# Design review: a minibinder for a bacterial ribosomal protein

## The starting design and how it sits

The starting design is a 69-residue minibinder whose two helices lie against a largely helical face of a bacterial ribosomal protein.

Target sequence: MKNEGRNAKRINSVRDLEVYKLAFESAMEIFEISKSFPKEEQYSLTDQVRRSSRSVCANLAEGWRKRRYKAVFVNKLTDAEQEAAETQTWLEFSLKCKYINNETFKRLDEKYEHIFAMLITMERKADSFCKD

Starting binder sequence: DEDDDEEIDDPEELRREYRKAKRKLKRAKRRLRDSQDGDDDDRIKNVRKLKKAFRRYFNVWEQLVRLNQ

Structure prediction before any mutation:
């Protein structure tokens, strides 16, 4: 997190957070690639990976909105971490089932590792995001 | 681990493994929450354990769904 009020872009919305941008882009990529998943997965693997990847974004948005309450903020960041881990698990199954190739798996898996790193950093610096 | 993908032929063993997998998943989620104040190594380790618990849970759950078809 950078100096928000001075010489870098302002963080006025959760959409301005680098972690949110990456999580949103990753969720959209998962949406696109899962269109090709077999129809029998529609209410199982496809549903699960879409839900968990989108939930990273939703938990970030809720945490951001409530960030004046540090414990709530940190808990929502941890919820986002859990959804990111769930997403990586569904991607592993997608690879094993051959619904995605190794290159796609590695790229997305690395994006979620980056998301974890940013979430952990935000938790460590939670006071800098809390308004008061 | 490759053992997480093992087929379980015995229905009673499969149901026992399902209950065990659910308990381990719940525990792994709790450990991650409990490590909110821990160092980065603890958080990384707990994320790995959480992913392992999800892998086992999904594998066993999928086998149960097939058994009931």
């Amino acid at each position: 997190m950078k100096n928000e009020g001075r010489n870098a872009k302002r963080i006025n919305s959760v959409r301005d957070l680098e972690v949110y941008k990456l999580a949103f882009e990753s969720a959209m990529e998962i949406f696109e690639i899962s269109k090709s998943f077999p129809k029998e997965e529609q209410y199982s693997l496809t549903d699960q990976v879409r839900r968990s990847s989108r939930s990273v974004c939703a938990n970030l948005a809720e945490g951001w909105r409530k960030r004046r309450y540090k414990a709530v903020f940190v808990n929502k960041l941890t919820d986002a971490e859990q959804e990111a881990a769930e997403t990586q698990t569904w991607l592993e199954f997608s690879l094993k089932c051959k619904y995605i190739n190794n290159e796609t798996f590695k790229r997305l898996d690395e994006k979620y590792e980056h998301i974890f790193a940013m979430l952990i950093t935000m938790e460590r610096k939670a006071d800098s995001f809390c308004k008061d | 681990d490759e053992d997480d993908d093992e087929e379980i032929d015995d229905p009673e063993e499969l149901r026992r493994e399902y209950r065990k997998a659910k308990r381990k998943l719940k525990r792994a989620k709790r450990r991650l929450r409990d490590s909110q104040d821990g160092d980065d190594d603890d958080r990384i380790k707990n994320v790995r354990k959480l992913k392992k618990a999800f892998r086992r849970y999904f594998n066993v759950w999928e086998q149960l769904v097939r058994l009931n078809q």

All structures and effects on binding here are computed, so they are plausible estimates rather than measurements.

The binder's helix 1 and the loop after it meet the target from V74 to Q82. Helix 2 lays V47, L50, F54 and F58 along a strip running from target F116, across A85 and T89, to W90 and F93, with salt bridges around it. Each candidate is made from and compared with the reference, the best design so far.

## Helix 1

The first candidate carries L32→N, replacing a leucine that rests against target T78. Its affinity is estimated to be lower than that of the reference. The model cannot place this variant with confidence; a small polar amide probably covers the threonine less well than leucine does.

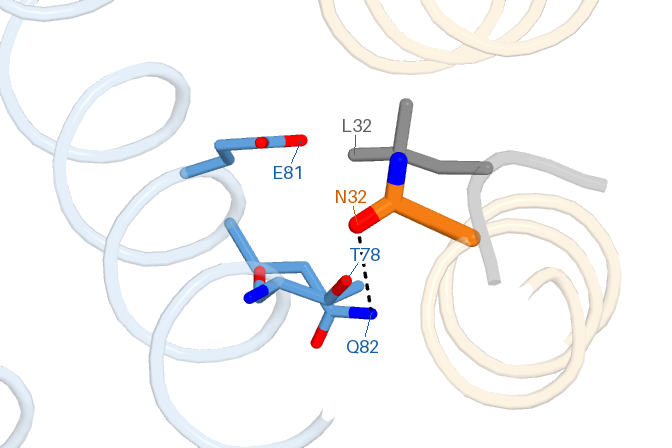
L32→N beside target T78, E81 and Q82, with the old side chain gray, the new one orange and target residues blue. These views use one predicted model apiece and draw its polar contacts as dashes; only those that persist from model to model count as bonds in the text.

K29→Y replaces a lysine that lies against target Q82 and shares a backbone hydrogen bond with it. The predicted call is worse, so the starting design remains the reference. No reliable bound arrangement emerges, and a rigid ring may fit poorly where a flexible chain lay.

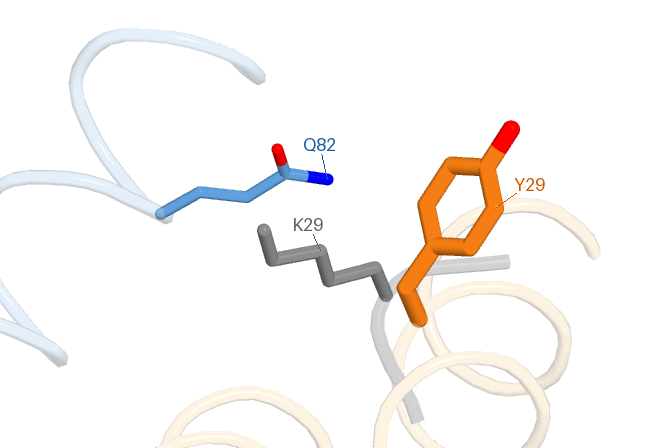
K29→Y near target Q82, with the variant laid onto the earlier design's pose.

## The far end of helix 2 and the connecting regions

W61→D exchanges a helix 2 tryptophan that only grazes target S44. The swap is predicted to strengthen binding greatly, and this candidate becomes the reference. The aspartate has no lasting target contact, though binder F58 now also meets target E86. Shedding a bulky, little-used ring may help the helix settle in this setting, but the contacts hardly explain so large a gain.

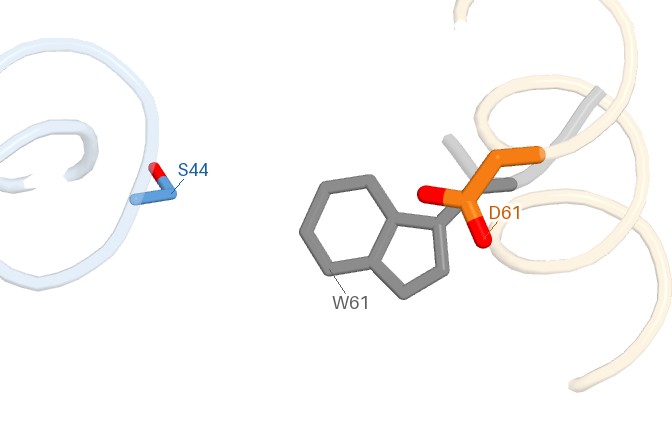
W61→D beside target S44.

The next candidate pairs K29→Q, at the contact with target Q82, with F58→L, where the ring covers target E86, T89, W90 and F93. The computed effect is strongly detrimental. The complex becomes uncertain, and although leucine may cover the aromatic patch poorly, the loss cannot be assigned to either swap.

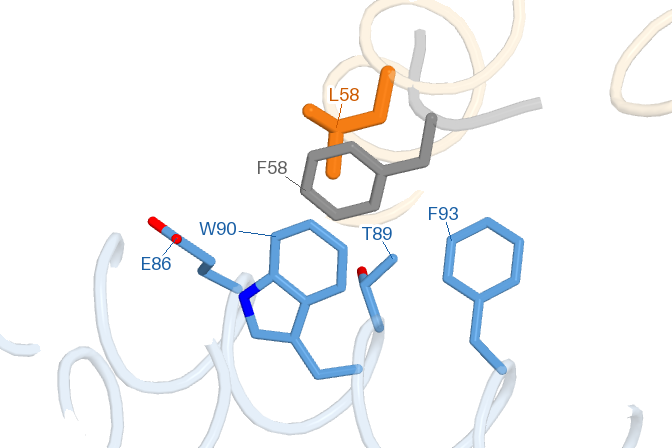
F58→L among target E86, T89, W90 and F93.

G38→S changes a glycine in the loop between the helices that has no persistent contact with the target. The modelled verdict is favorable, and S38 joins the reference. Serine makes no steady contact here either, so any benefit may come from restraining a flexible loop.

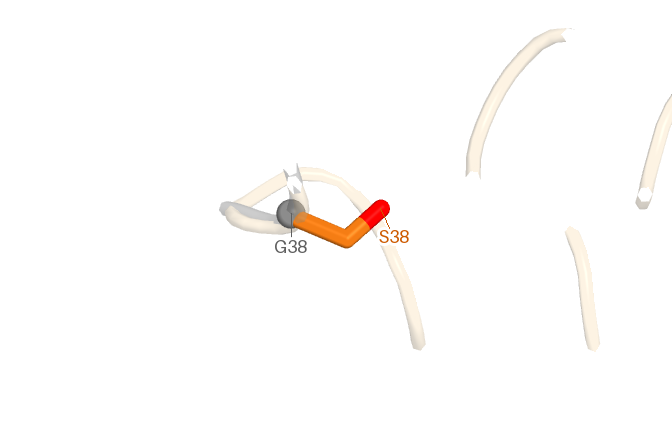
G38→S, with no target residue close enough to be drawn.

F58→M puts a flexible thioether in place of the ring on target E86, T89, W90 and F93. Predicted affinity holds about steady, and the reference keeps F58. Methionine reaches the same residues, suggesting that this patch needs nonpolar coverage but not necessarily a ring.

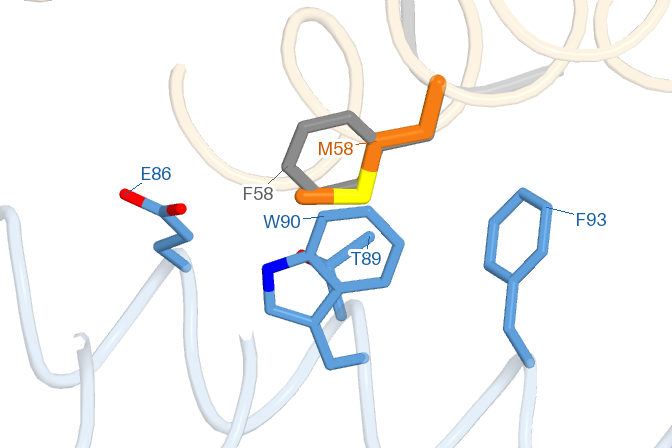
F58→M against target E86, T89, W90 and F93.

## The loop junction and the middle of helix 2

Q36→N and R43→E come together. Binder Q36 touches target V74 and hydrogen-bonds to N75 and T78, while binder R43 forms salt bridges with target E81 and E123, hydrogen-bonds to T78 and leans on I120. Affinity is estimated to be far lower than that of the reference. No dependable placement is found. Charge reversal beside the target's glutamates is a likely cause, but the shorter amide could also lose its reach, and neither swap is tested alone.

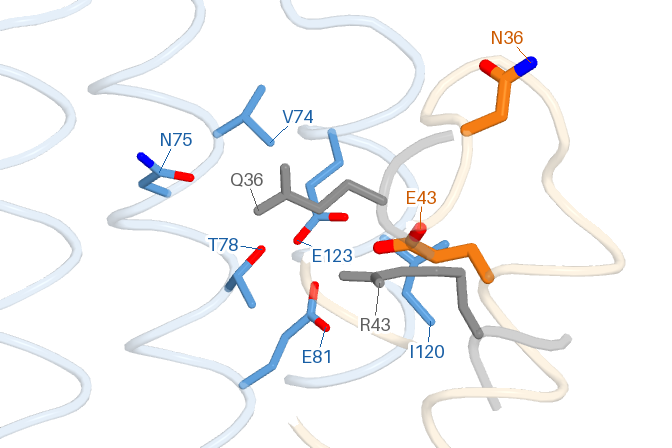
Q36→N and R43→E with target V74, N75, T78, E81, I120 and E123.

L50→F enlarges a leucine seated on target Q82 and A85. The predicted call is much worse. The model no longer settles on a binding mode, possibly because the site cannot accommodate the ring's size and shape.

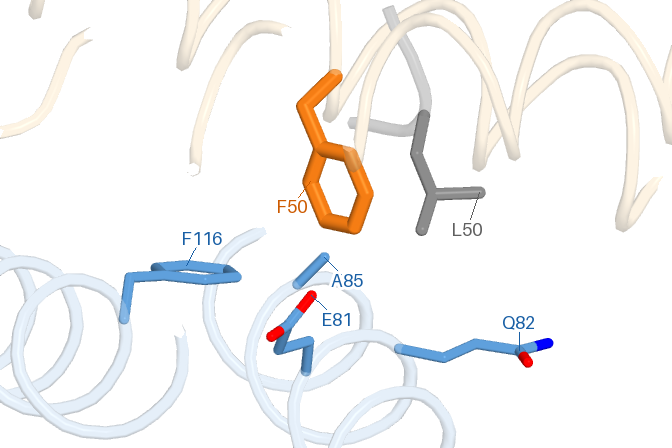
L50→F near target E81, Q82, A85 and F116.

D40→M replaces an aspartate that forms a salt bridge with target R124. The swap is expected to leave binding much as it is, and it is not kept. Methionine lies against target I120, and binder S38 gains a backbone hydrogen bond to target R124; these may offset the lost charge pair.

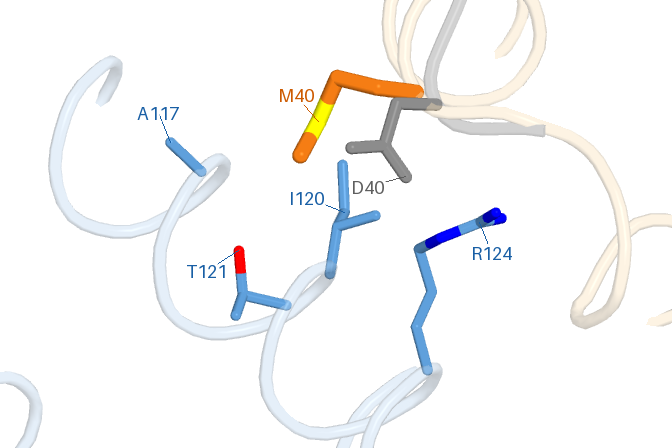
D40→M near target A117, I120, T121 and R124.

F54→L trims a side chain lying across target A85, E86 and T89. The modelled effect is strongly detrimental. Leucine touches the same residues, while binder K51 gains contact with target F116 and binder R43 loses its hydrogen bond to target T78. The broad ring probably fills this surface better, a difference that the names of its neighbours do not reveal.

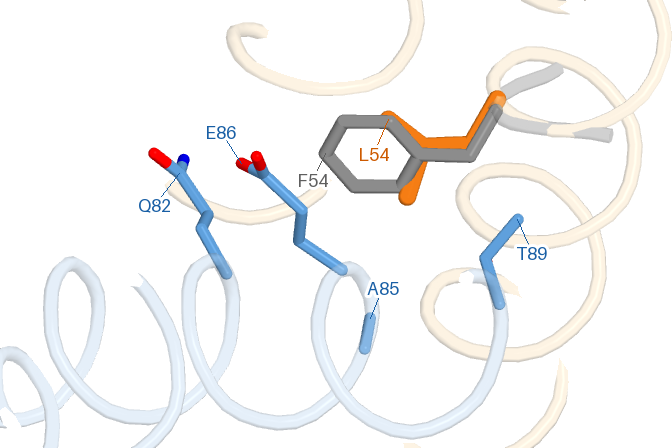
F54→L over target Q82, A85, E86 and T89.

L50→S puts a small polar residue in place of the leucine on target Q82 and A85. The computed verdict is very unfavorable, and L50 stays. The variant has no trustworthy docked structure. Together with the phenylalanine result, this suggests a site that needs nonpolar bulk of about leucine's size.

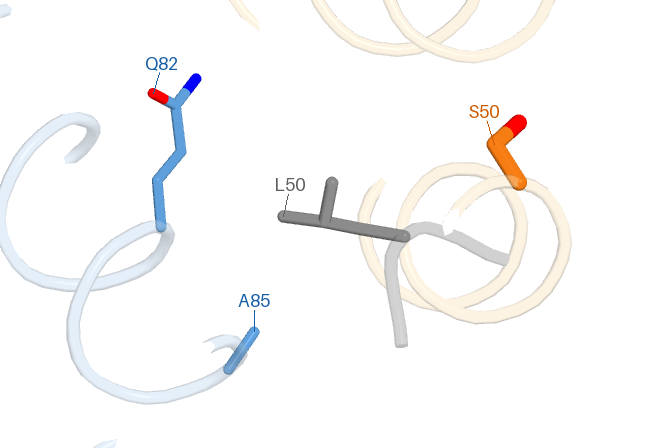
L50→S near target Q82 and A85, with the variant laid onto the earlier design's pose.

## Along the length of helix 2

E62→L replaces a glutamate with no stable target contact. Predicted affinity goes up, and L62 enters the reference. Leucine also makes no steady contact, so the interface offers no direct explanation. Removing a charge or favoring the helix may contribute.

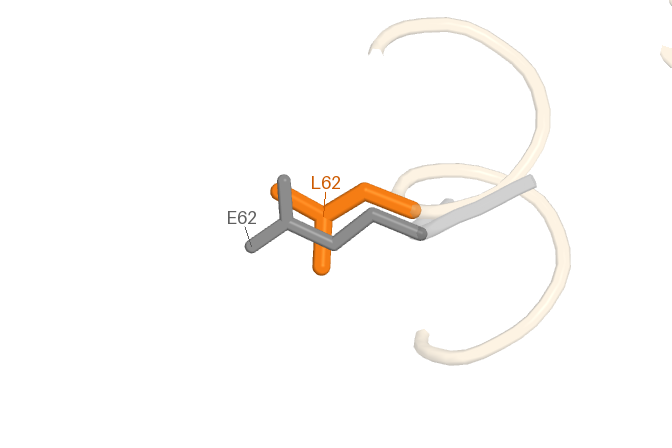
E62→L, with no target residue near enough to be drawn.

V47→Y enlarges a valine that touches target F116. Affinity is estimated to be higher than that of the reference, and the swap is carried forward. Tyrosine lies against target E81, A85, Q88 and F116 and hydrogen-bonds to Q88 and the A85 backbone. This wider reach appears to outweigh the hydrogen bonds lost from binder R43 to target T78 and from binder K51 to target Q88.

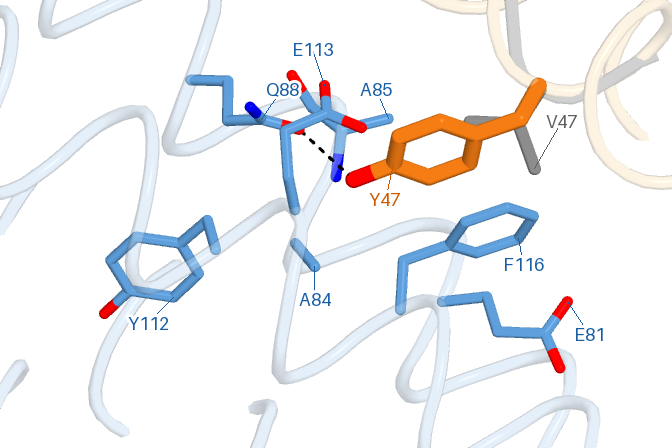
V47→Y among target E81, A84, A85, Q88, Y112, E113 and F116.

F58→M is tried on this updated reference, where the ring still covers target E86, T89, W90 and F93. The predicted call is no real difference, and F58 remains. Methionine again keeps those contacts, consistent with a patch that accepts either side chain.

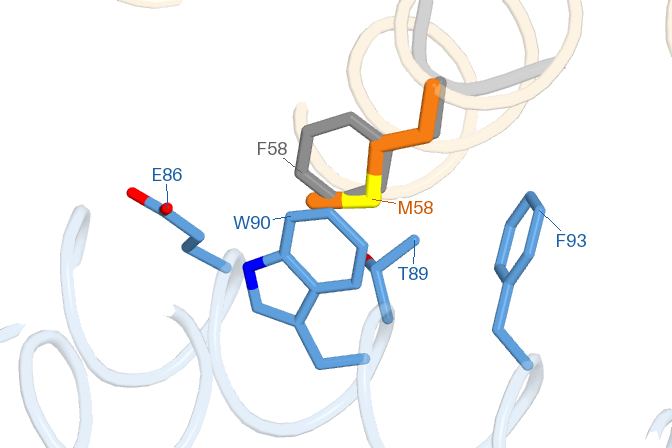
F58→M beside target E86, T89, W90 and F93.

Another candidate combines F58→M, on that same patch, with D61→W, which restores tryptophan where aspartate has no regular partner. The pair is predicted to strengthen binding, and both swaps enter the reference. M58 keeps the ring's contacts, and W61 now rests on target S44, Q48 and W90. Binder L62 also reaches target W90 and F93, and binder R55 meets target T89.

Since F58→M alone is neutral on the same reference, the gain seems to need W61, whether alone or together with methionine. Removing this tryptophan was strongly favored earlier, so its value apparently depends on its surroundings. M58 and L62 may let it join a nonpolar cluster around target W90.

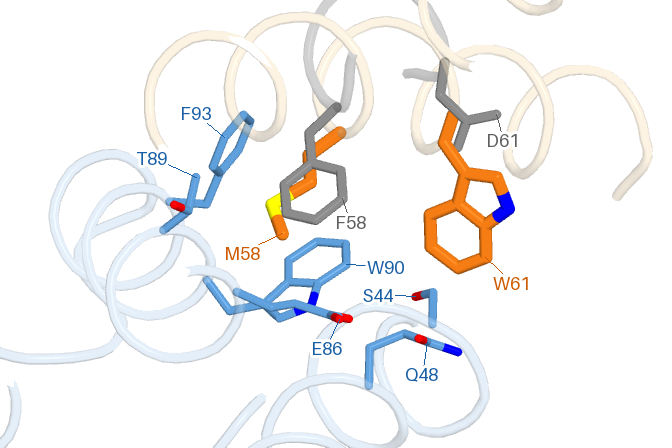
F58→M and D61→W with target S44, Q48, E86, T89, W90 and F93.

F54→Y adds a hydroxyl to the ring on target A85, E86 and T89. The computed effect is neutral, and F54 stays. Tyrosine keeps the packing and hydrogen-bonds to target E86, a bond that may only repay the cost of taking these polar groups out of water.

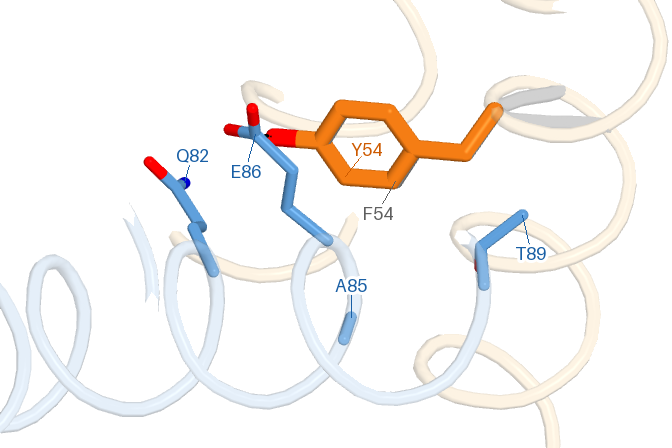
F54→Y over target Q82, A85, E86 and T89.

## The whole interface

The best design carries G38→S, V47→Y, F58→M and E62→L, with tryptophan back at position 61. It is predicted to bind far better than the start, and its interface is modelled with confidence.

Final binder sequence: DEDDDEEIDDPEELRREYRKAKRKLKRAKRRLRDSQDSDDDDRIKNYRKLKKAFRRYMNVWLQLVRLNQ

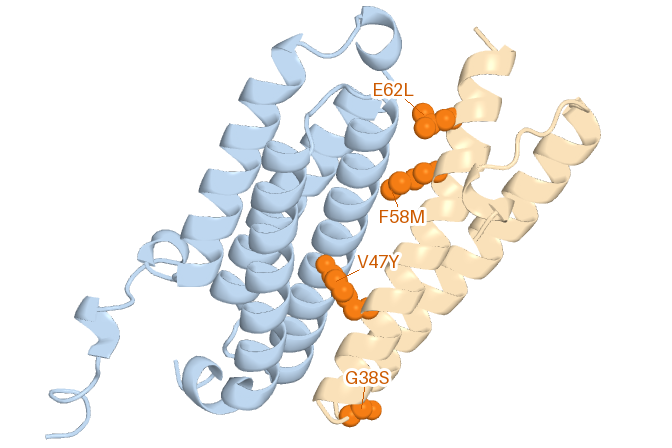
The final complex, with the target pale blue, the binder pale orange and side chains that differ from the start as orange spheres.

The predictions favor a binder whose helix 2 carries a closely fitted nonpolar stripe. They prefer tyrosine at 47, packing and hydrogen-bonding near target A85 and Q88, leucine at 50, and an aromatic ring at 54. Position 58 accepts phenylalanine or methionine, and M58, W61 and L62 together do best around target W90 and F93. Tryptophan at 61 should be judged along with its neighbours.

Around that stripe, the favored binder keeps K29 on target Q82, L32 on target T78, Q36 by target N75, and R43 by target E81 and E123. Serine is preferred to glycine at binder position 38, while 40 tolerates aspartate or methionine. The predictions argue against phenylalanine or serine at 50, leucine at 54, asparagine at 32 and tyrosine at 29. They also disfavor K29→Q with F58→L and Q36→N with R43→E, though these are judged only as pairs.